A phenylalanine, set between a proline and a glutamate, marks one end of the binding site on this AhpC/TSA antioxidant enzyme domain-containing protein from Synechococcales. From there a largely nonpolar, helical surface runs to a pair of tryptophans, with arginines along its edges.

Target sequence: MGAGRRRLVVLLGQLGDFDSLEYAQSLAAALPRLEAAGIGLLAIAIGTDTGAERFCRYTGLPRSCLQVDAAPELHRQLGLYAGLQTPLGPWPALLLMCAGIGSPGTLAEVLRGYSGDRQAPPRLEMPLFNLVGRGYQRPFELATVRLRNMVEVLGRWRTYVPRDDHLTQRGGTFILNADDTLLYSHRDAGILGFSATMARPLSFLEPYLGTSQAGPLRD

Starting minibinder, 69 residues: NFFEYDLIIYLKMFLIFLSFVLFQANNDDDDDDDEEGERYFGRKGQELLDEHDRFYEEHRDEYDEYYNQ

Here is the predicted structure of the unmutated complex.
Amino acid sequence: MGAGRRRLVVLLGQLGDFDSLEYAQSLAAALPRLEAAGIGLLAIAIGTDTGAERFCRYTGLPRSCLQVDAAPELHRQLGLYAGLQTPLGPWPALLLMCAGIGSPGTLAEVLRGYSGDRQAPPRLEMPLFNLVGRGYQRPFELATVRLRNMVEVLGRWRTYVPRDDHLTQRGGTFILNADDTLLYSHRDAGILGFSATMARPLSFLEPYLGTSQAGPLRD
Amino acid sequence: NFFEYDLIIYLKMFLIFLSFVLFQANNDDDDDDDEEGERYFGRKGQELLDEHDRFYEEHRDEYDEYYNQ
Repeated sequence: MGAGRRRLVVLLGQLGDFDSLEYAQSLAAALPRLEAAGIGLLAIAIGTDTGAERFCRYTGLPRSCLQVDAAPELHRQLGLYAGLQTPLGPWPALLLMCAGIGSPGTLAEVLRGYSGDRQAPPRLEMPLFNLVGRGYQRPFELATVRLRNMVEVLGRWRTYVPRDDHLTQRGGTFILNADDTLLYSHRDAGILGFSATMARPLSFLEPYLGTSQAGPLRD
Repeated sequence: NFFEYDLIIYLKMFLIFLSFVLFQANNDDDDDDDEEGERYFGRKGQELLDEHDRFYEEHRDEYDEYYNQ
């Protein structure tokens, strides 16, 4: 995705990180709007080419939008959160982060999923989301998306996560102007934190897509 | 009610994931163990997903009425 246009650059964690799948599904659904606005999409994840092929097939993110690295070197250079580090290794660290330790915002998002946000728009009823059949923002619908992602990853674990070294690595989201100036940045603070507004995870795009597409609340 | 059902589903998801983590923590990176785990946990997850989909289909009108008021 070349210089001379605005670019959305998303650093994902490991391909098998459930955040990676959920975010990629949302991005894939939004891709026609990004193209219409002249915004290129580049996602960068940790994994292998084999994992990337499966990830794109499952999430709908085009393979041409995804680059994979074997290790989080770019994540480290950008100062993205490596996650909780413990002497007991990455699996206990991951469990602690899932419980909210070293993972700000995680429990709040879990609680939002259980209690529901009655005022959130039903994203699956938007024409774009209905066409791709993905992602609900309501509690039951959100549980469906997350359960399906868990089934996909656990059944193909080493395809998605060939190594345990980087289980806790968090990502980040950046928008670059055509001249490479930084227009937007978000550094994930924890699990289930790939957006500052997880109820509307792509709302940060609205200033760049135009205000007429800001919300589906008018019926 | 749907809040109780959502809680039960999330709890079952957590238990499957926790079991998987314990399986992986005791795994010596043997490819045969990885394949066994993937078959087992893939099946357990799919069974829960099928249960979840049945519940949604059986209660779809109640769900839509609750959230689309």

All structures and outcomes here are computed predictions that no experiment has tested. The binder lays two helices across the site, both touching that phenylalanine, the target's Phe140. Each candidate is built from and compared with the best design so far, called the working design.

Carrying Y63W, the binder is predicted to attach to the target less firmly. Its Tyr63, in the second helix, rests against the target's Arg138, Phe140 and Glu141 and hydrogen-bonds to Glu141. Tryptophan reaches Pro139 and Phe140 but loses that bond, a likely cost. Farther away, binder Phe41 leaves target Leu154.

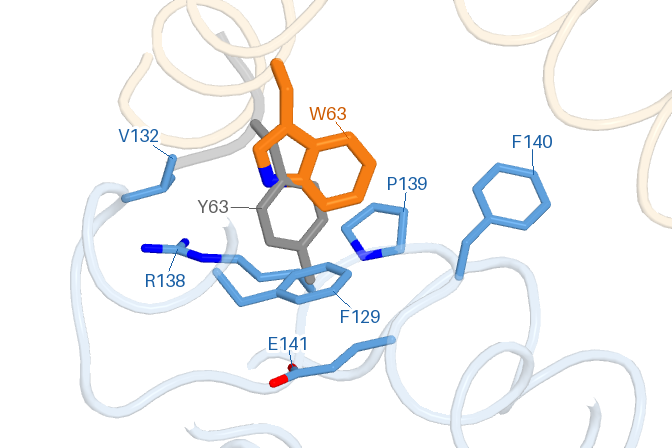
Y63W beside the target's Arg138, Phe140 and Glu141, with the old side chain gray, the new one orange and target residues blue. Throughout, dashed lines are the polar contacts of just the one model drawn; the description keeps to bonds found in a majority of the models.

The predicted effect of Y56V on binding is negative. Binder Tyr56, also in the second helix, lies against the target's Phe140. Valine, apparently too short to replace the ring, makes no lasting contact.

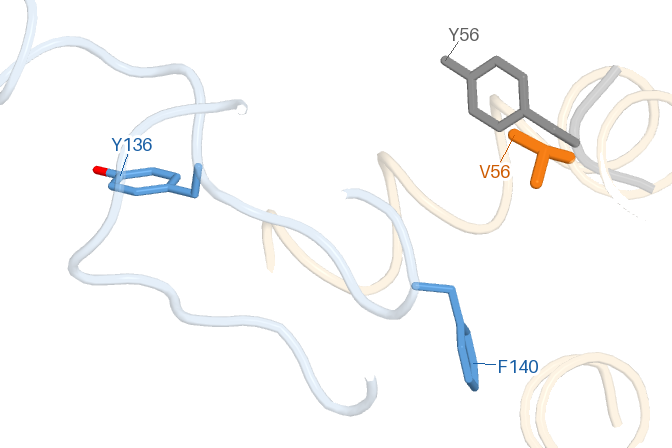
Y56V with the target's Tyr136 and Phe140.

Next is Y66I, which is predicted to hurt binding badly. Tyr66, near the binder's C-terminus, only grazes the target's Arg118, yet the isoleucine variant cannot be placed reliably on the target. So light a contact does not explain the loss.

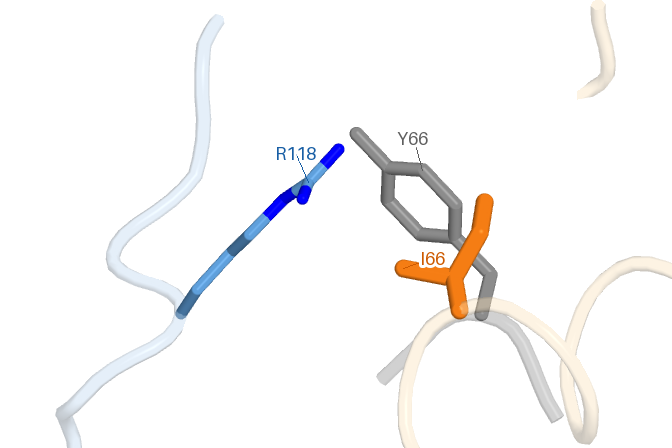
Y66I near the target's Arg118, with the variant overlaid on the earlier pose.

Predicted affinity for the G45F variant goes down sharply. Gly45, in the binder's second helix, just brushes the target's Leu147 and Val151. With phenylalanine, no dependable binding arrangement emerges, perhaps because the helix sits too close to admit a ring.

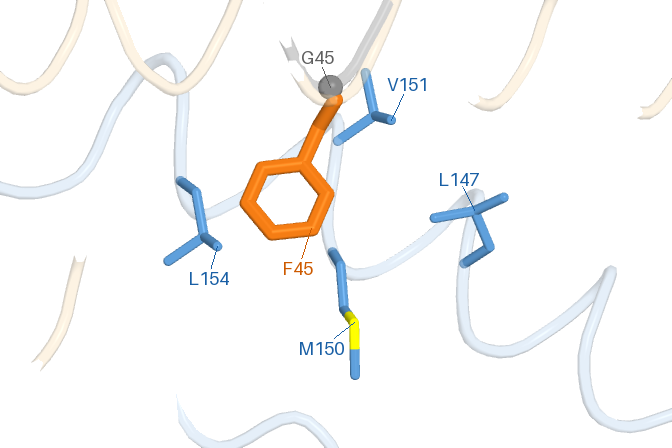
G45F with the target's Leu147, Met150, Val151 and Leu154.

With Y5G+G45L, the binder is expected to attach far less firmly. Its position on the target becomes uncertain. Y5G removes a first-helix ring that touches the target's Phe140, while G45L again adds bulk facing Leu147 and Val151. Crowding would fit both substitutions of Gly45, but either change here could be responsible.

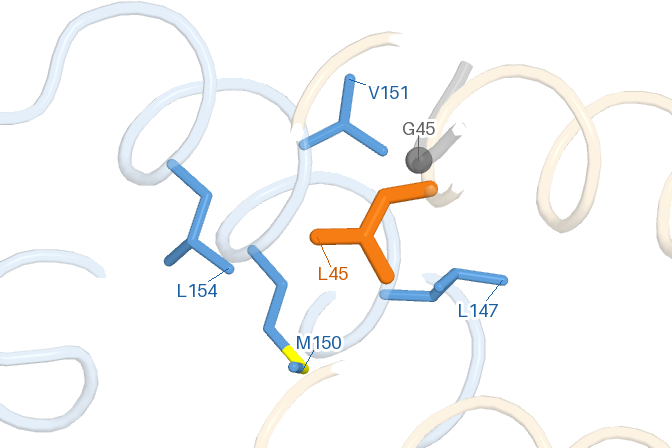
G45L with the target's Leu147, Met150, Val151 and Leu154.

The computed effect of F3Y+Y63D on binding is negative. Binder Phe3 skims the target's Tyr114, and tyrosine there holds no contact. Asp63 forms a salt bridge to the target's Arg138 but gives up Phe140 and Glu141, while binder Ala25 newly meets target Trp91. The substitutions are not separated, though both replacements of Tyr63 lose the Glu141 hydrogen bond.

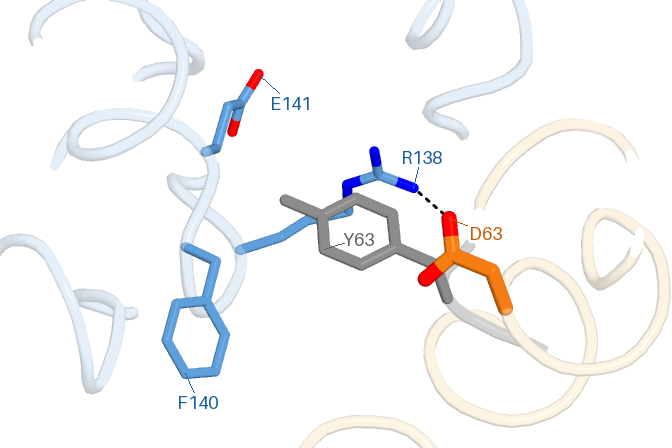
Y63D with the target's Arg138, Phe140 and Glu141.

Y56F, in the prediction, hurts binding severely. The binder shifts, and the ring leaves the target's Phe140 for Leu147 and Arg148. Binder Phe17 also loses target Phe18, and binder Glu38 loses target Gly155. Neither valine nor phenylalanine has tyrosine's hydroxyl, so it may matter, although it shows no hydrogen bond to the target.

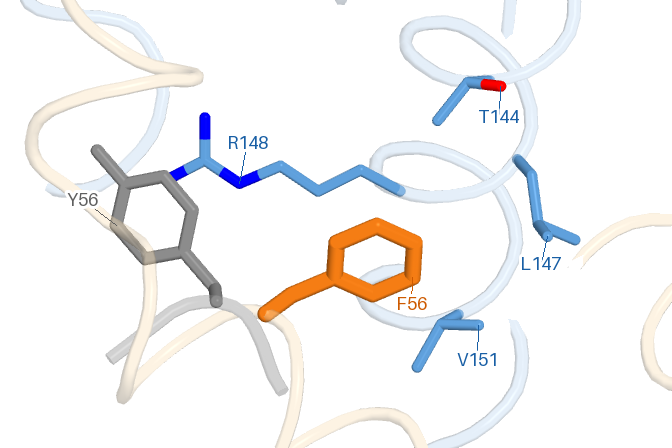
Y56F with the target's Thr144, Leu147 and Arg148, the old binder overlaid on the new pose.

Predicted affinity for the E38P variant goes down. Glu38, in the binder's second helix, lies along the target's Gly155 to Trp157 and hydrogen-bonds to the backbone of Trp157 and Arg158. Proline cannot make those bonds, may distort the helix, and touches only Trp157. The binder moves, parting its Leu18 from target Leu95 and breaking its Asp34 salt bridge to Arg158.

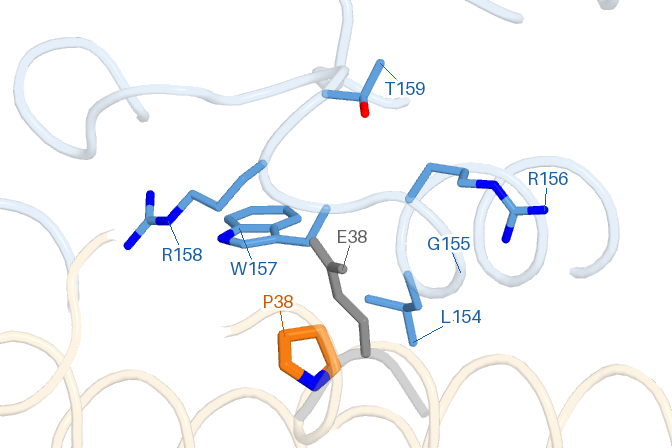
E38P beside the target's Gly155, Arg156, Trp157 and Arg158.

Carrying N1G+A25M, the binder is predicted to attach more firmly. Its first residue stays clear of the target either way. Late in the first helix, Ala25 has no stable partner, whereas the longer, nonpolar methionine reaches the rings of the target's Trp91 and Pro92. That plausibly explains the gain, though A25M is not tested alone. Both substitutions enter the working design.

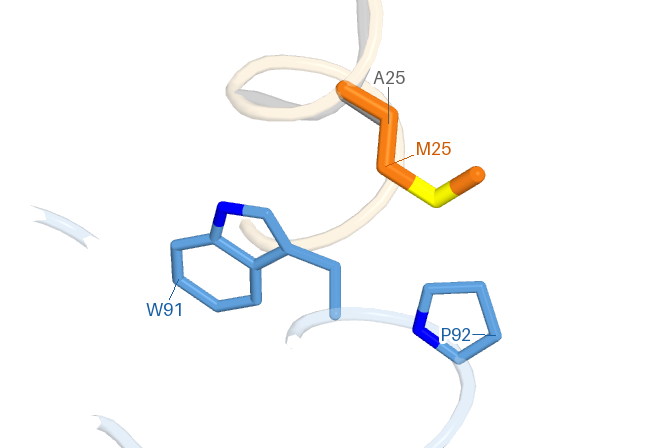
A25M with the target's Trp91 and Pro92.

The modelled effect of F41D+L48R on binding is strongly negative. In the binder's second helix, Phe41 covers the target's Leu154, and Leu48 lightly touches Leu147. The variant finds no reliable placement. Both substitutions put charge against nonpolar surface, a probable penalty, but their shares are unknown.

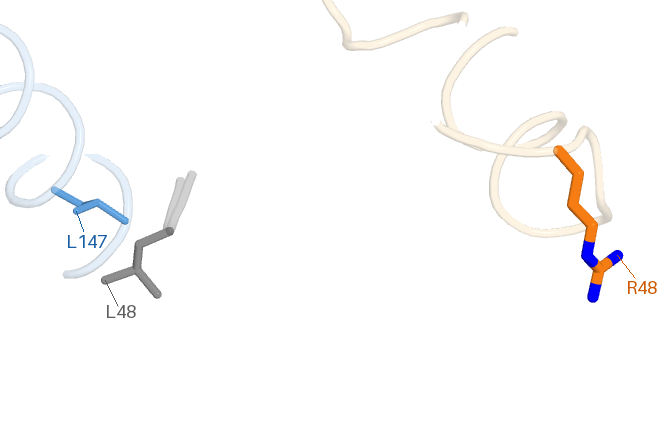
L48R near the target's Leu147, with the variant overlaid on the earlier pose.

Next is L7I, which is predicted to help binding. Leu7, in the binder's first helix, has a backbone hydrogen bond with the target's Tyr114, which isoleucine merely grazes. The gains lie nearby: binder Tyr5, Asp6 and Met13 meet the target's Phe140, Pro139 and Arg146, respectively. The differently branched side chain may let the helix seat better. L7I joins the working design.

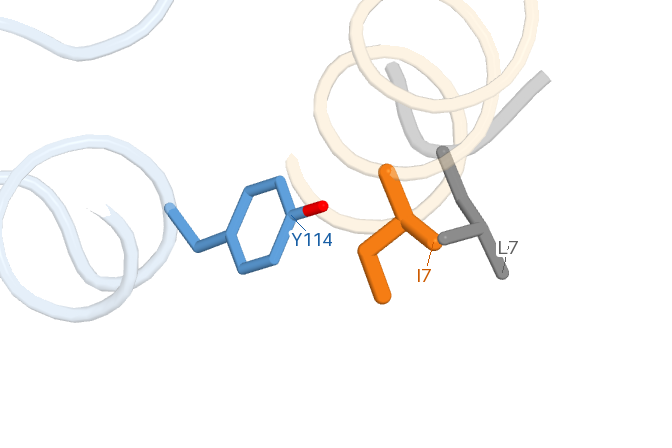
L7I with the target's Tyr114.

Predicted affinity for the M13L+N68R variant falls steeply. Binder Met13 spans the target's Arg146, Leu147 and Met150, and the shorter leucine misses Arg146. Binder Asn68, which in this working design hydrogen-bonds to target Arg134, becomes an arginine without a partner. The binder's Phe2 and Tyr5 also lose Phe140, and its Asp6 loses Pro139. Either substitution could account for the decline.

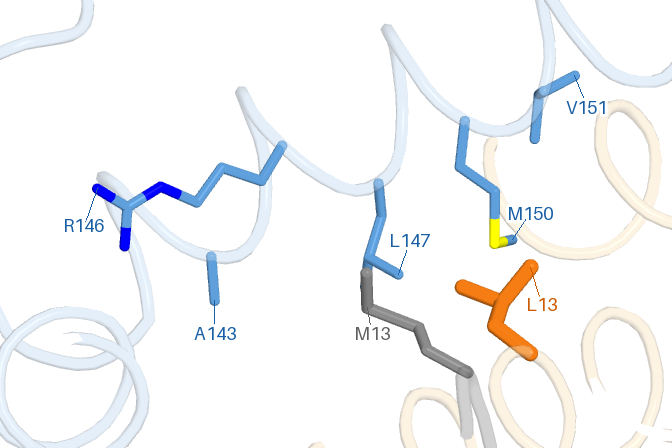
M13L with the target's Arg146, Leu147 and Met150.

With I9M+F20V, the binder is expected to attach much less firmly. In its first helix, Ile9 brushes the target's Ala143 and Leu147, and methionine holds neither. Binder Phe20 sits against the target's Trp91, Leu154 and Trp157, while valine misses Trp91. Elsewhere, binder Phe17 gains target Leu94 and Cys98, Asp6 trades Pro139 for Phe140, Phe2 loses Phe140, and Met13 loses Arg146. Removing the ring is a plausible cause, but is not isolated.

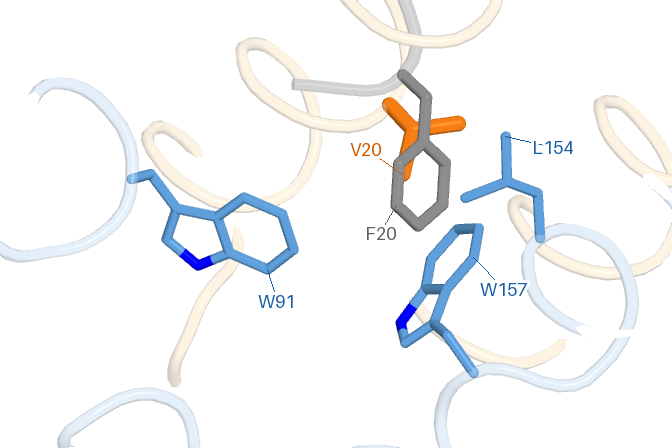
F20V with the target's Trp91, Leu154 and Trp157.

The predicted effect of D6F on binding is positive. Binder Asp6 touches only the target's Pro139, whereas phenylalanine nestles among Tyr114, Pro139 and Phe140, rings that probably suit an aromatic group better than a charge. The binder's Tyr10, Phe17 and Tyr63 gain the target's Gly113, Leu94 and Arg138, respectively, although binder Tyr67 loses a backbone hydrogen bond with Arg138. D6F enters the working design.

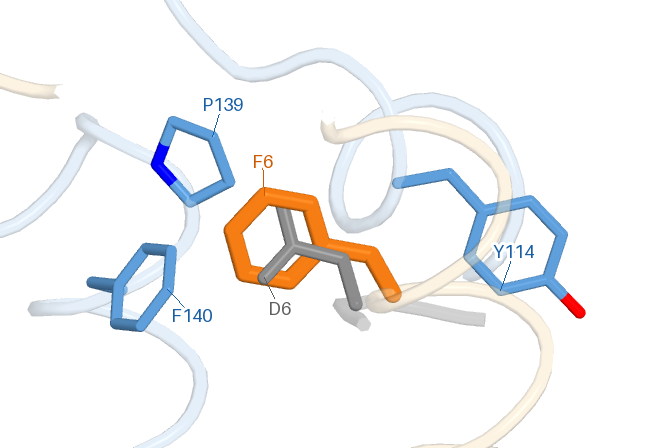
D6F with the target's Tyr114, Pro139 and Phe140.

N68I, in the prediction, hurts binding. Binder Asn68 now lies at the fringe of the target's Arg118 and Arg138, and isoleucine keeps neither contact. Binder Phe6 also leaves target Tyr114, while binder Tyr66 and Tyr67 lose their hydrogen bonds with target Arg118 and Ser115. A small polar residue may help settle this end of the helix.

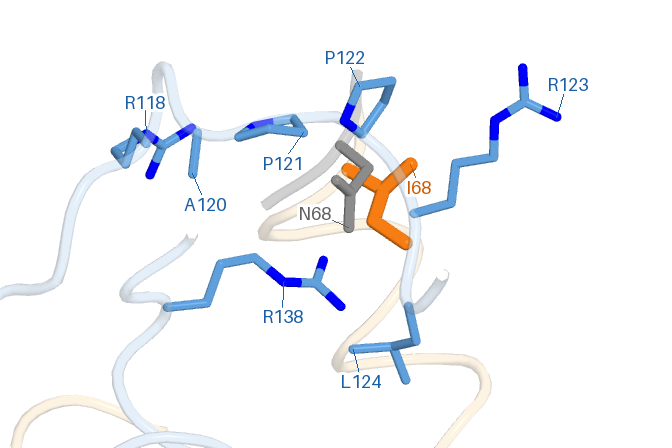
N68I with the target's Arg118, Pro121, Arg123 and Arg138.

The best design overall carries N1G+D6F+L7I+A25M. Its interface is modelled with confidence, and its predicted binding is far better than the starting design's.

Final sequence: GFFEYFIIIYLKMFLIFLSFVLFQMNNDDDDDDDEEGERYFGRKGQELLDEHDRFYEEHRDEYDEYYNQ

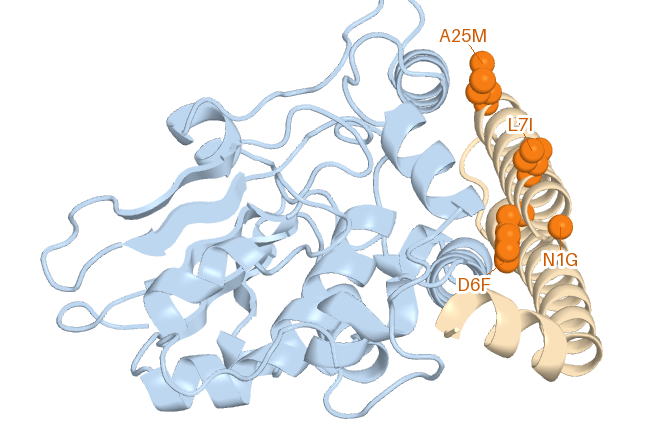
The final complex, target pale blue and binder pale orange, with side chains that differ from the start as orange spheres.

The predictions favor a binder with a long nonpolar face and polar anchors at its ends. On the binder's first helix, that means Phe6 among the target's Tyr114, Pro139 and Phe140, with Ile7 alongside. Met13 over target Leu147 and Met150, Phe20 between Trp91 and Trp157, and Met25 against Trp91 and Pro92 also appear suitable, though their evidence comes from paired substitutions.

On the binder's second helix, the predictions favor tyrosine at 56 and 63 around the target's Phe140, with Tyr63 hydrogen-bonded to Glu141. Binder Glu38 anchors to the backbone of target Trp157 and Arg158, and Asp34 pairs with Arg158. Binder Gly45, Tyr66 and Asn68 are best retained, however light their initial contacts look. The changes to avoid are bulk at binder position 45, proline at 38, charge at 41 and 48 together, and even so small a step as phenylalanine at 56.